Tuning an antibody Fv against a Nocardiopsaceae WGR domain-containing protein

The surface this Fv covered was mostly helical, with acidic and basic side chains interspersed with a few aromatic ones. It belonged to a WGR domain-containing protein from Nocardiopsaceae, and the sequence used may be just one domain.

Target: MDDGEDDDRHEAAAHIEWQKQGVWLVLWGSYTRRFWAYARWPVPRGGAVVSGVDADALYAEMRRVEREHGFLRWRHGSG

Starting Fv: VH: QITLKESGPTLVKPTQTLTLTCTVSGFSLKYNGVNWIRQPPGKALEWLGVIGILNYKRYNAAFMSRLTITKDNSKNQVVLTMNNMDPVDTATYYCARRAYGYMPQVIDYWGQGTLVTVSS VL: DIQMTQSPSSLSASVGDRVTITCKASQDIDDELAWYQQKPGKAPKLLIYDATNRFTGVPDRFSGSGYGTDFTFTISSLQPEDIATYFCQQYYSYPYTFGQGTKLEIK

In silico complex, binder last:
Amino acid sequence: MDDGEDDDRHEAAAHIEWQKQGVWLVLWGSYTRRFWAYARWPVPRGGAVVSGVDADALYAEMRRVEREHGFLRWRHGSG
Amino acid sequence: QITLKESGPTLVKPTQTLTLTCTVSGFSLKYNGVNWIRQPPGKALEWLGVIGILNYKRYNAAFMSRLTITKDNSKNQVVLTMNNMDPVDTATYYCARRAYGYMPQVIDYWGQGTLVTVSS
Amino acid sequence: DIQMTQSPSSLSASVGDRVTITCKASQDIDDELAWYQQKPGKAPKLLIYDATNRFTGVPDRFSGSGYGTDFTFTISSLQPEDIATYFCQQYYSYPYTFGQGTKLEIK
Repeated sequence: MDDGEDDDRHEAAAHIEWQKQGVWLVLWGSYTRRFWAYARWPVPRGGAVVSGVDADALYAEMRRVEREHGFLRWRHGSG
Repeated sequence: QITLKESGPTLVKPTQTLTLTCTVSGFSLKYNGVNWIRQPPGKALEWLGVIGILNYKRYNAAFMSRLTITKDNSKNQVVLTMNNMDPVDTATYYCARRAYGYMPQVIDYWGQGTLVTVSS
Repeated sequence: DIQMTQSPSSLSASVGDRVTITCKASQDIDDELAWYQQKPGKAPKLLIYDATNRFTGVPDRFSGSGYGTDFTFTISSLQPEDIATYFCQQYYSYPYTFGQGTKLEIK
């Protein structure tokens, strides 16, 4: 287990989750060597799970899901 | 307040190596990225590359063979190194923040720029 | 590489006029486009991101629209302090590329 690099990646995952205001659960997968994000907001068809090999790839996947499934409409209500 | 400032030599001779330093304030390089962009006189802006969190890096393929971007999080500095400078590389060089969060990949804050002249 | 073509290259208008600048991408970029304002000798400032969203502190008179390849930037009522060069930028794919800019002047 590579403690130094994994520690930085666990910390980055926590920061990404904080930047997304907790609407995604974000984890570093030490076995898969990927970042994972699990939607905490109501995504059609029972949720969404995305991943990326780095933080930039994960952000791109979260953005795709948010845009495709009306995240901003949900966050602002019926407006 | 978020700021970025480019510093380094303003005159470089052909074939020499350019080294520019971007000093940032108001945000952490641990959690944010920095782009380098240049503008030759009278021409459009050209994106050179980016350094992101966990030392993620991407370079424009047109410059990739002679371009290096590094950073020191504790000094709030990002360093651009470009080898084998040519007079066509004369341009204003900018560093600019790569946002993360709800606007990932967006360039939101720019430095004032520094003019680099490549001439004998 | 994705080419960004801006028009017009320069524009002269009166205070209070509606100003429109267009930007065309050589391929589909969804809405991953930003607009910047740059005054002479100053750093560029982000105005619009994701084609339509105003950045923090940007006045309501600035707006953007478009999706795919054709994008429009509008100043609804031109003010004297809006004298600047405006340019678009795509961030859909690397390398990021910029329009050549539109120089806006007040009559």

Structures and outcomes alike came from computing and comparing predicted interfaces, not from measurement. Binder residues are marked HC (heavy chain) or LC (light chain) and numbered sequentially along each chain. The template means the best design at the time.

Round 1 tried HC L54V+R98L, and as far as predicted binding went, it was severely detrimental. In the starting Fv, HC Leu54 in CDR-H2 lay against target Arg9 and Phe35, while HC Arg98 in CDR-H3 formed a salt bridge with target Asp56. The variant could not be placed reliably. Valine has less reach and leucine has no charge, so either mutation could have been responsible.

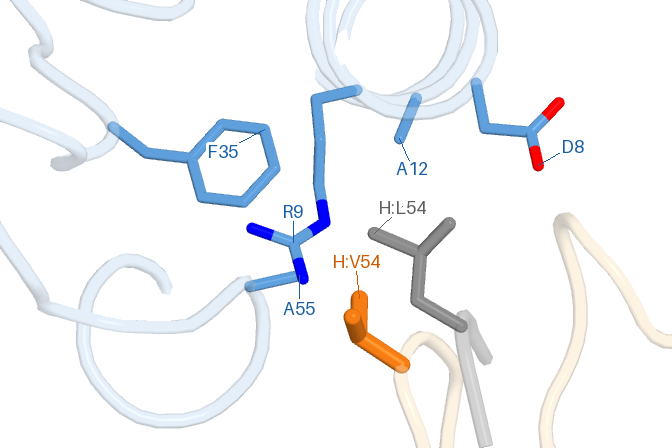
HC L54V is shown near target Arg9 and Phe35, with the old side chain gray, the new one orange and target residues blue. Dashes in these pictures mark polar contacts in a single prediction; the description keeps to bonds found in a majority of the models.

Round 2 was HC Y31F+Y102F, and the predicted binding verdict was an improvement. In CDR-H1, HC Phe31 gave up the tyrosine's hydrogen bond to target Glu11 but still touched Glu11 and His15. In CDR-H3, HC Tyr102 had only grazed target Lys20, whereas phenylalanine settled against target Lys20, Gln21, Val23, Glu66 and Phe71. A ring with no hydroxyl to desolvate plausibly suited this partly greasy patch. The double mutant became the template.

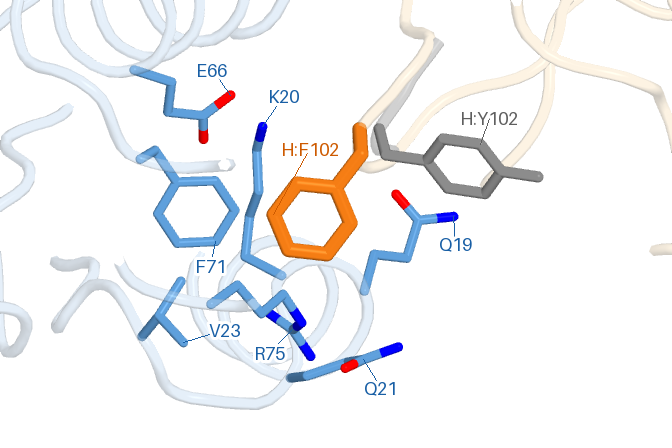
HC Y102F is shown with target Lys20, Gln21, Val23 and Phe71.

With HC F31Y+Y56N in round 3, modelled binding appeared essentially unaffected. HC Tyr31 regained its hydrogen bond to target Glu11 and added a backbone hydrogen bond with target Gln19. In CDR-H2, HC Asn56 traded ring packing on target Asp54 and Asp56 for a hydrogen bond to the latter. The effects may have been small or may have cancelled, and the template was kept.

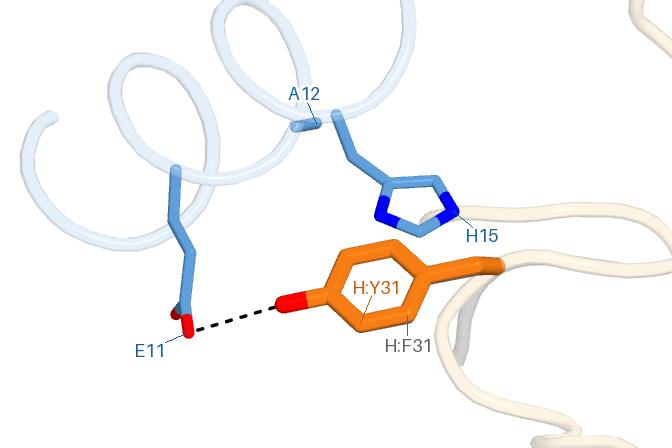
HC F31Y is shown beside target Glu11, Ala12 and His15.

Round 4 combined HC F31Y+N32Y+P104D, which was beneficial for predicted binding. HC Tyr31 again bonded to target Glu11 and Gln19, and HC Tyr32 brushed Gln19, where asparagine had made no lasting contact. In CDR-H3, HC Asp104 kept the proline's contact with target Tyr59 and formed a salt bridge with target Arg63, though it sat near the like-charged target Asp56. The backbone hydrogen bond of HC Gly101 moved from target Gln19 to Tyr59, while HC Tyr100 lost its hydrogen bond to target Asp56 and LC Asp31 its bridge to target Arg63. No single mutation could take the credit, and all three entered the template.

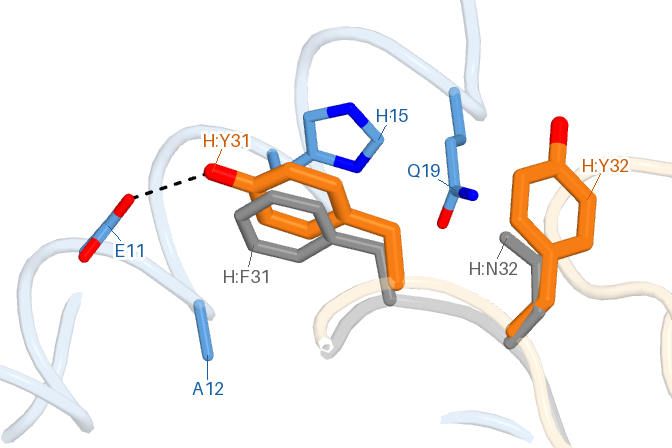
HC F31Y+N32Y is shown with target Glu11, His15 and Gln19.

For round 5, HC Y56N+R98K+D104P, the computed verdict was that binding worsened. HC Lys98 preserved the salt bridge to target Asp56. HC Asn56 kept a hydrogen bond to that aspartate but lost the tyrosine's packing, and HC Pro104 gave up the bridge to target Arg63, which LC Asp31 picked up. The losses may have outweighed that compensation.

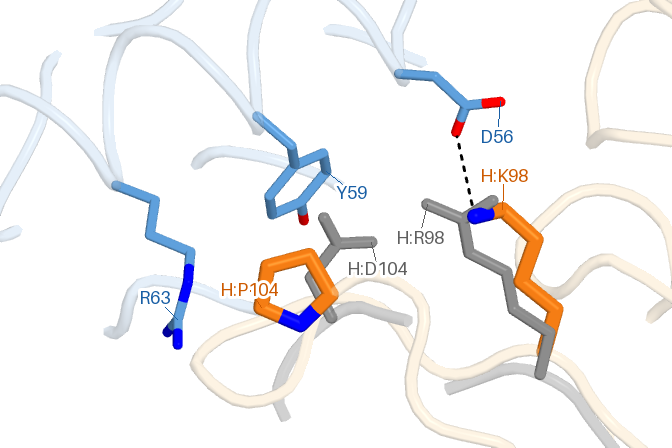
HC D104P+R98K is shown with target Asp56, Tyr59 and Arg63.

In the presence of HC Y56N+Q105F, round 6, predicted binding appeared diminished. HC Gln105 in CDR-H3 had hydrogen-bonded to target Arg63, and phenylalanine instead lay against target Tyr59, Ala60 and Arg63. HC Asn56 retained the tyrosine's partners this time. Nearby, HC Tyr100 regained its bond to target Asp56, HC Gly101 lost its bond to target Tyr59, and HC Asp104 paired with target Lys20 but approached the acidic Glu66. These mixed changes did not clearly explain the drop.

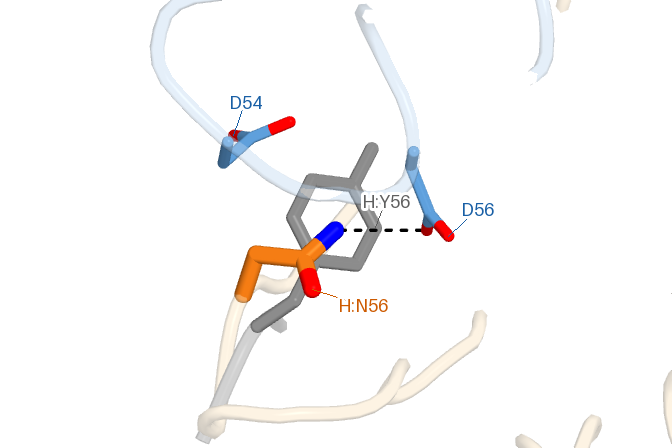
HC Y56N is shown beside target Asp54 and Asp56.

Round 7 used HC Y56N+D104P, which was detrimental as far as modelled binding went. The packing of HC Tyr56 on target Asp54 and Asp56 disappeared, along with the salt bridges from HC Asp104 to target Arg63 and from LC Glu32 to target Arg67. This was round 5 without HC R98K, so the lysine was not needed to produce a decline.

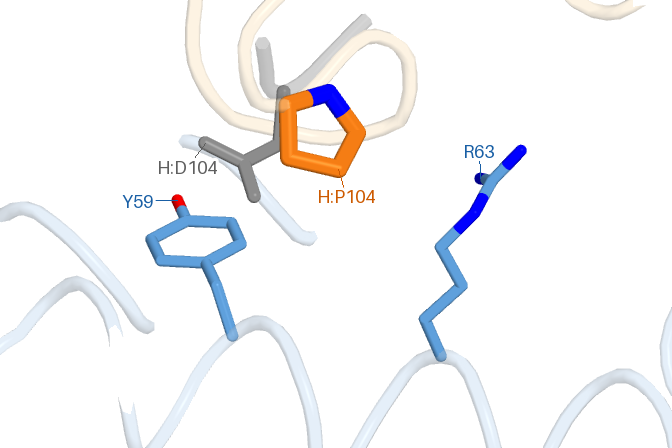
HC D104P is shown with target Tyr59 and Arg63.

Round 8 paired HC L54V+Y100F, and the verdict was much worse predicted binding. In the template, HC Leu54 nestled among target Asp8, Arg9, Ala12 and Phe35, and HC Tyr100 in CDR-H3 rested on target Tyr59. No dependable complex emerged. Both variants carrying HC L54V had now fared very badly, suggesting that the leucine's reach mattered, although neither isolated it.

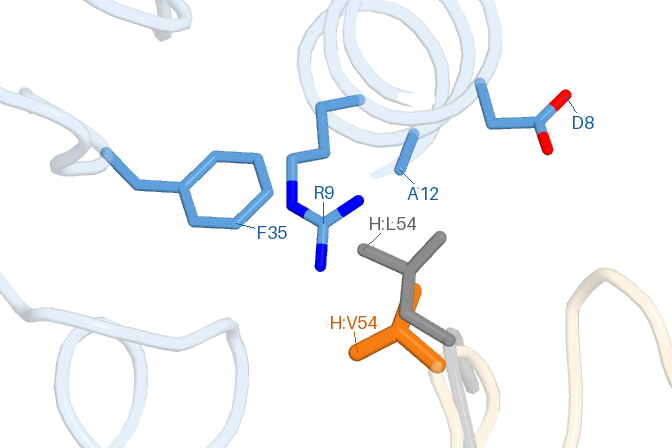
HC L54V is overlaid on the template's pose near target Asp8, Arg9, Ala12 and Phe35.

With HC Y32F+R98H and LC D31S in round 9, computed binding appeared greatly diminished. HC Tyr32 had barely reached target Gln19, but HC Arg98 had paired with target Asp56, and LC Asp31 in CDR-L1 with target Arg67. Serine is neutral and histidine mostly so. Removing both charges seemed the likeliest cause, though the pose was too uncertain to check.

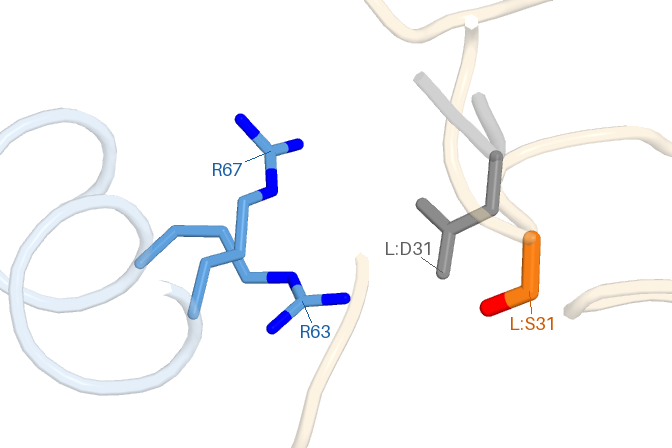
LC D31S is shown with target Arg63 and Arg67.

Round 10 brought HC F102Y with LC D50S+Y94F, a strongly detrimental set for predicted binding. It put a hydroxyl back on the ring facing target Val23 and Phe71, and removed the charge with which LC Asp50 in CDR-H3's neighbouring light-chain loop, CDR-L2, had engaged target Arg67. LC Tyr94 in CDR-L3 had only skimmed target Asp56. Without a trustworthy pose, the first two mutations remained suspects only.

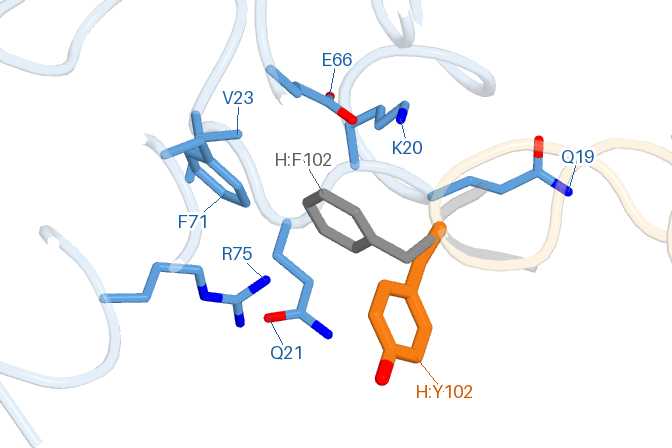
HC F102Y is overlaid on the template's pose near target Lys20, Val23 and Phe71.

The modelled verdict on round 11, HC S28F+R98Q+M103L, was that binding worsened sharply. Neither HC Ser28 in CDR-H1 nor HC Met103 in CDR-H3 had held a steady contact, and the variant found no convincing placement. Glutamine can hydrogen-bond but cannot balance the charge of target Asp56, which pointed to the loss of HC Arg98, though effects on loop shape were also possible.

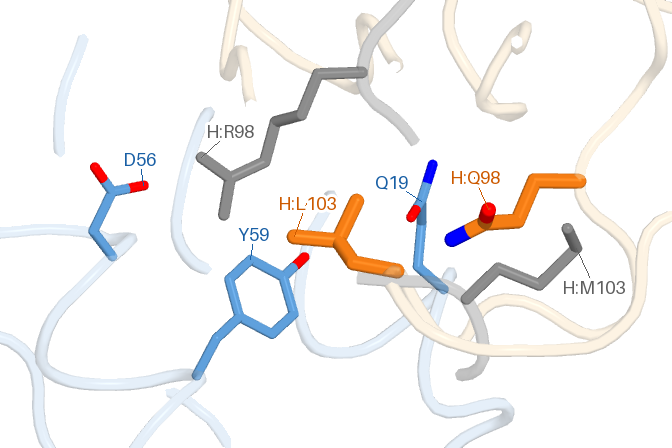
HC M103L+R98Q is shown with target Gln19, Asp56 and Tyr59.

Under HC Y100Q+G101Y in round 12, predicted binding appeared far weaker. Both original residues had engaged target Tyr59, HC Tyr100 by packing and HC Gly101 through a backbone hydrogen bond. No reliable arrangement was found. Glycine permits tight turns and close approach, so a bulky replacement may have distorted the loop just as the adjacent ring was removed.

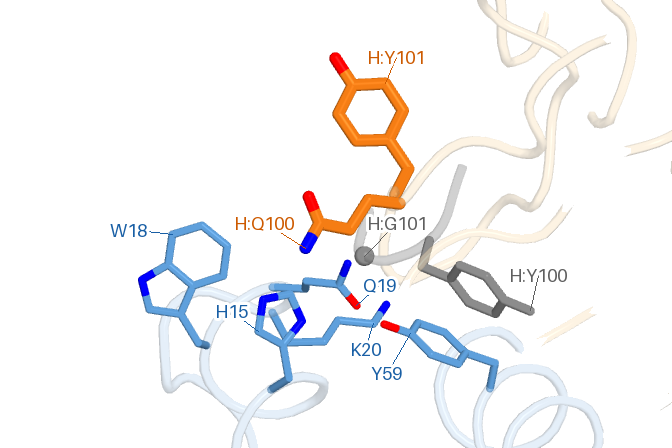
HC G101Y+Y100Q is overlaid on the template's pose near target His15, Gln19 and Tyr59.

Round 13 tested HC I53F+Y100M, and for computed binding it was detrimental. HC Ile53 in CDR-H2 had touched target Ala55, and phenylalanine also reached target Ala12 and Ile16. HC Met100 kept target Tyr59 and added His15 and Gln19. However, HC Tyr31 lost its backbone bond with target Gln19, and HC Leu54 left target Asp8. The broader contact perhaps came at the expense of the neighbours' fit.

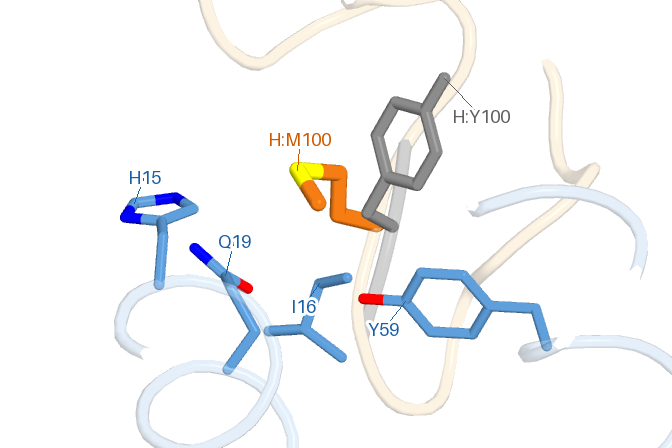
HC Y100M is shown with target His15, Ile16, Gln19 and Tyr59.

Round 14 joined HC Q105D with LC Y94N, and the verdict was poorer predicted binding. HC Gln105 had packed against and hydrogen-bonded to target Arg63, whereas aspartate hardly reached it. LC Asn94 lost the tyrosine's faint contact with target Asp56. A complementary charge apparently offered little on a side chain too short or poorly aimed to use it.

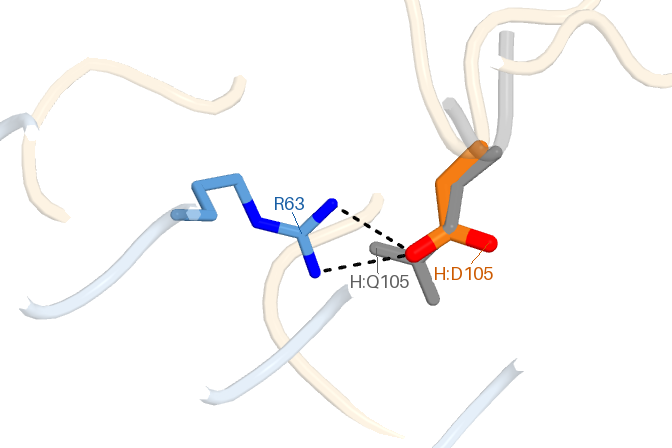
HC Q105D is shown beside target Arg63.

With HC Y32Q+Y56H in round 15, modelled binding appeared about unchanged. HC Gln32 grazed target Gln19 as tyrosine had, and HC His56 preserved both the packing on target Asp54 and Asp56 and the hydrogen bond to the latter. Another polar ring seemed an adequate substitute, but the template stayed as it was.

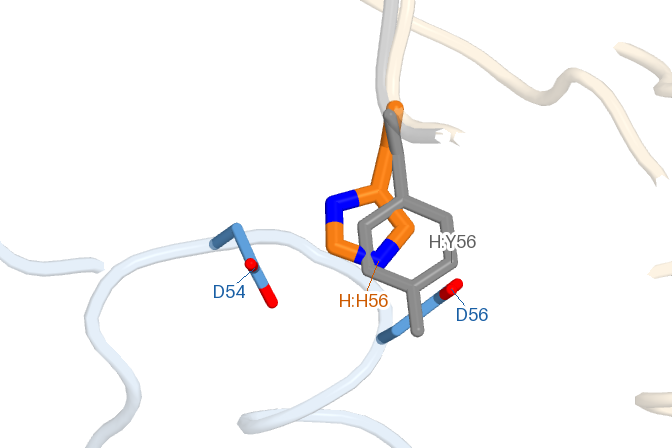
HC Y56H is shown with target Asp54 and Asp56.

Round 16 introduced HC K30H+R98E, which was highly detrimental to predicted binding. HC Lys30 in CDR-H1 had formed a salt bridge with target Glu11, and HC Arg98 with target Asp56. The variant had no credible pose, but histidine would be expected to weaken the first pairing and glutamate to turn the second into repulsion.

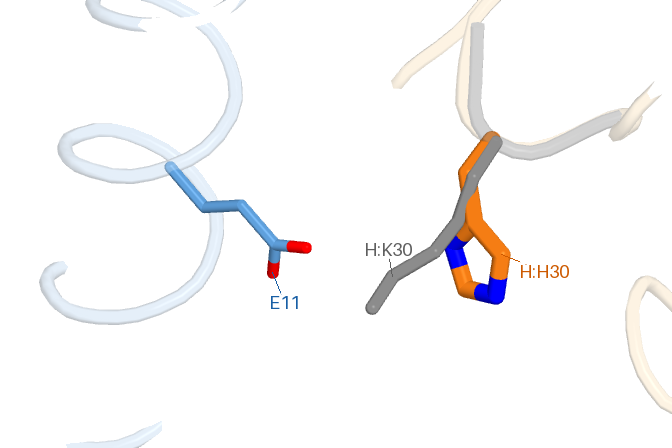
HC K30H is overlaid on the template's pose beside target Glu11.

For round 17, HC Y56N+F102Y with LC R54L, the computed verdict was much worse binding. HC Tyr102 kept target Gln21, Phe71 and Arg75 but lost the phenylalanine's contact with Lys20 and Val23. HC Asn56 still hydrogen-bonded to target Asp56 but no longer packed against it. LC position 54 in CDR-L2 made no steady contact either way. The result fitted the idea that a hydroxyl at HC 102 hindered seating of the ring, without proving it.

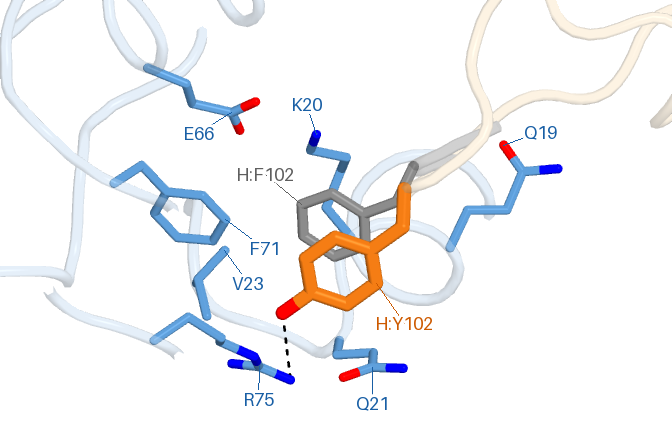
HC F102Y is shown with target Lys20, Gln21, Val23, Phe71 and Arg75.

In the presence of HC D104P+Q105F, round 18, predicted binding appeared enhanced. HC Pro104 stayed on target Tyr59, giving up the bridge to target Arg63 but removing a negative charge near target Asp56. HC Phe105 exchanged the glutamine's hold on target Arg63 for packing against Asp56, Tyr59 and Ala60. HC Tyr100 recovered its bond to target Asp56 and LC Asp31 its bridge to target Arg63, although LC Glu32 lost its bridge to target Arg67. Each mutation had fared worse alongside HC Y56N, so either that asparagine had been the burden or these neighbours worked best together. Both were kept.

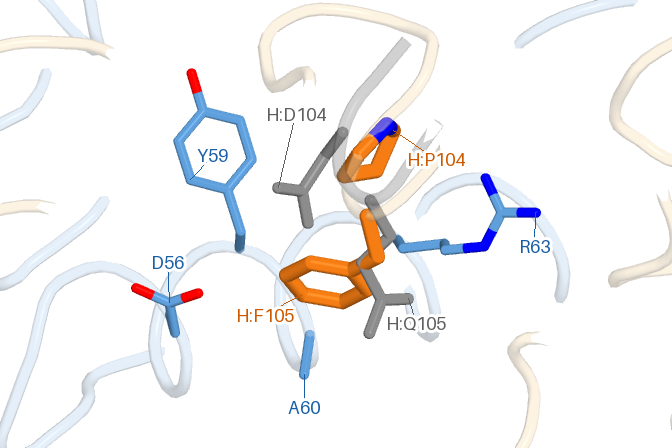
HC Q105F+D104P is shown with target Asp56, Tyr59, Ala60 and Arg63.

The round 18 design was the best overall, with a confidently modelled interface and far better predicted binding than the start. Its net changes were HC N32Y+Y102F+Q105F.

Final Fv: VH: QITLKESGPTLVKPTQTLTLTCTVSGFSLKYYGVNWIRQPPGKALEWLGVIGILNYKRYNAAFMSRLTITKDNSKNQVVLTMNNMDPVDTATYYCARRAYGFMPFVIDYWGQGTLVTVSS VL: DIQMTQSPSSLSASVGDRVTITCKASQDIDDELAWYQQKPGKAPKLLIYDATNRFTGVPDRFSGSGYGTDFTFTISSLQPEDIATYFCQQYYSYPYTFGQGTKLEIK

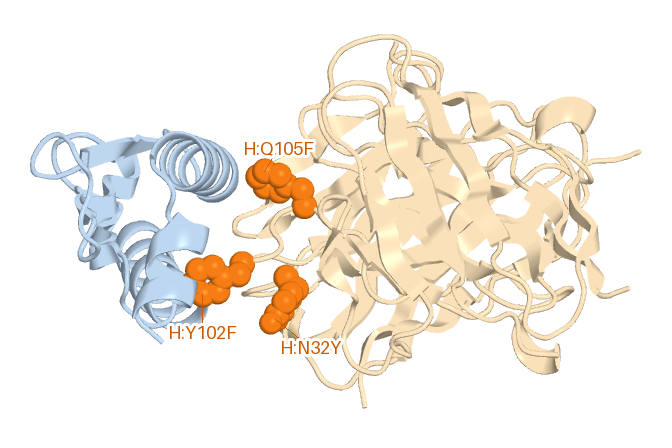
The whole final complex is shown with the target pale blue, the binder pale orange and side chains that differ from the start as orange spheres.

Taken together, the predictions favored matched charges around an aromatic CDR-H3. Target Asp56 called for a positive side chain at HC 98, where arginine served and lysine kept the bridge, and every variant without one fared far worse. HC Lys30 and Tyr31 met target Glu11, while the acidic LC Asp31, Glu32 and Asp50 faced the patch formed by target Arg63 and Arg67.

For packing, they favored HC Phe102 against target Val23 and Phe71, HC Leu54 against target Arg9 and Phe35, a polar ring at HC 56, and HC Tyr100, Gly101, Pro104 and Phe105 around target Tyr59. Because mutations came in groups, the things to avoid were inferences: neutralizing the charges that faced target Asp56 and Arg67, shortening HC Leu54, putting asparagine at HC 56, crowding HC Gly101, and adding a hydroxyl to HC Phe102.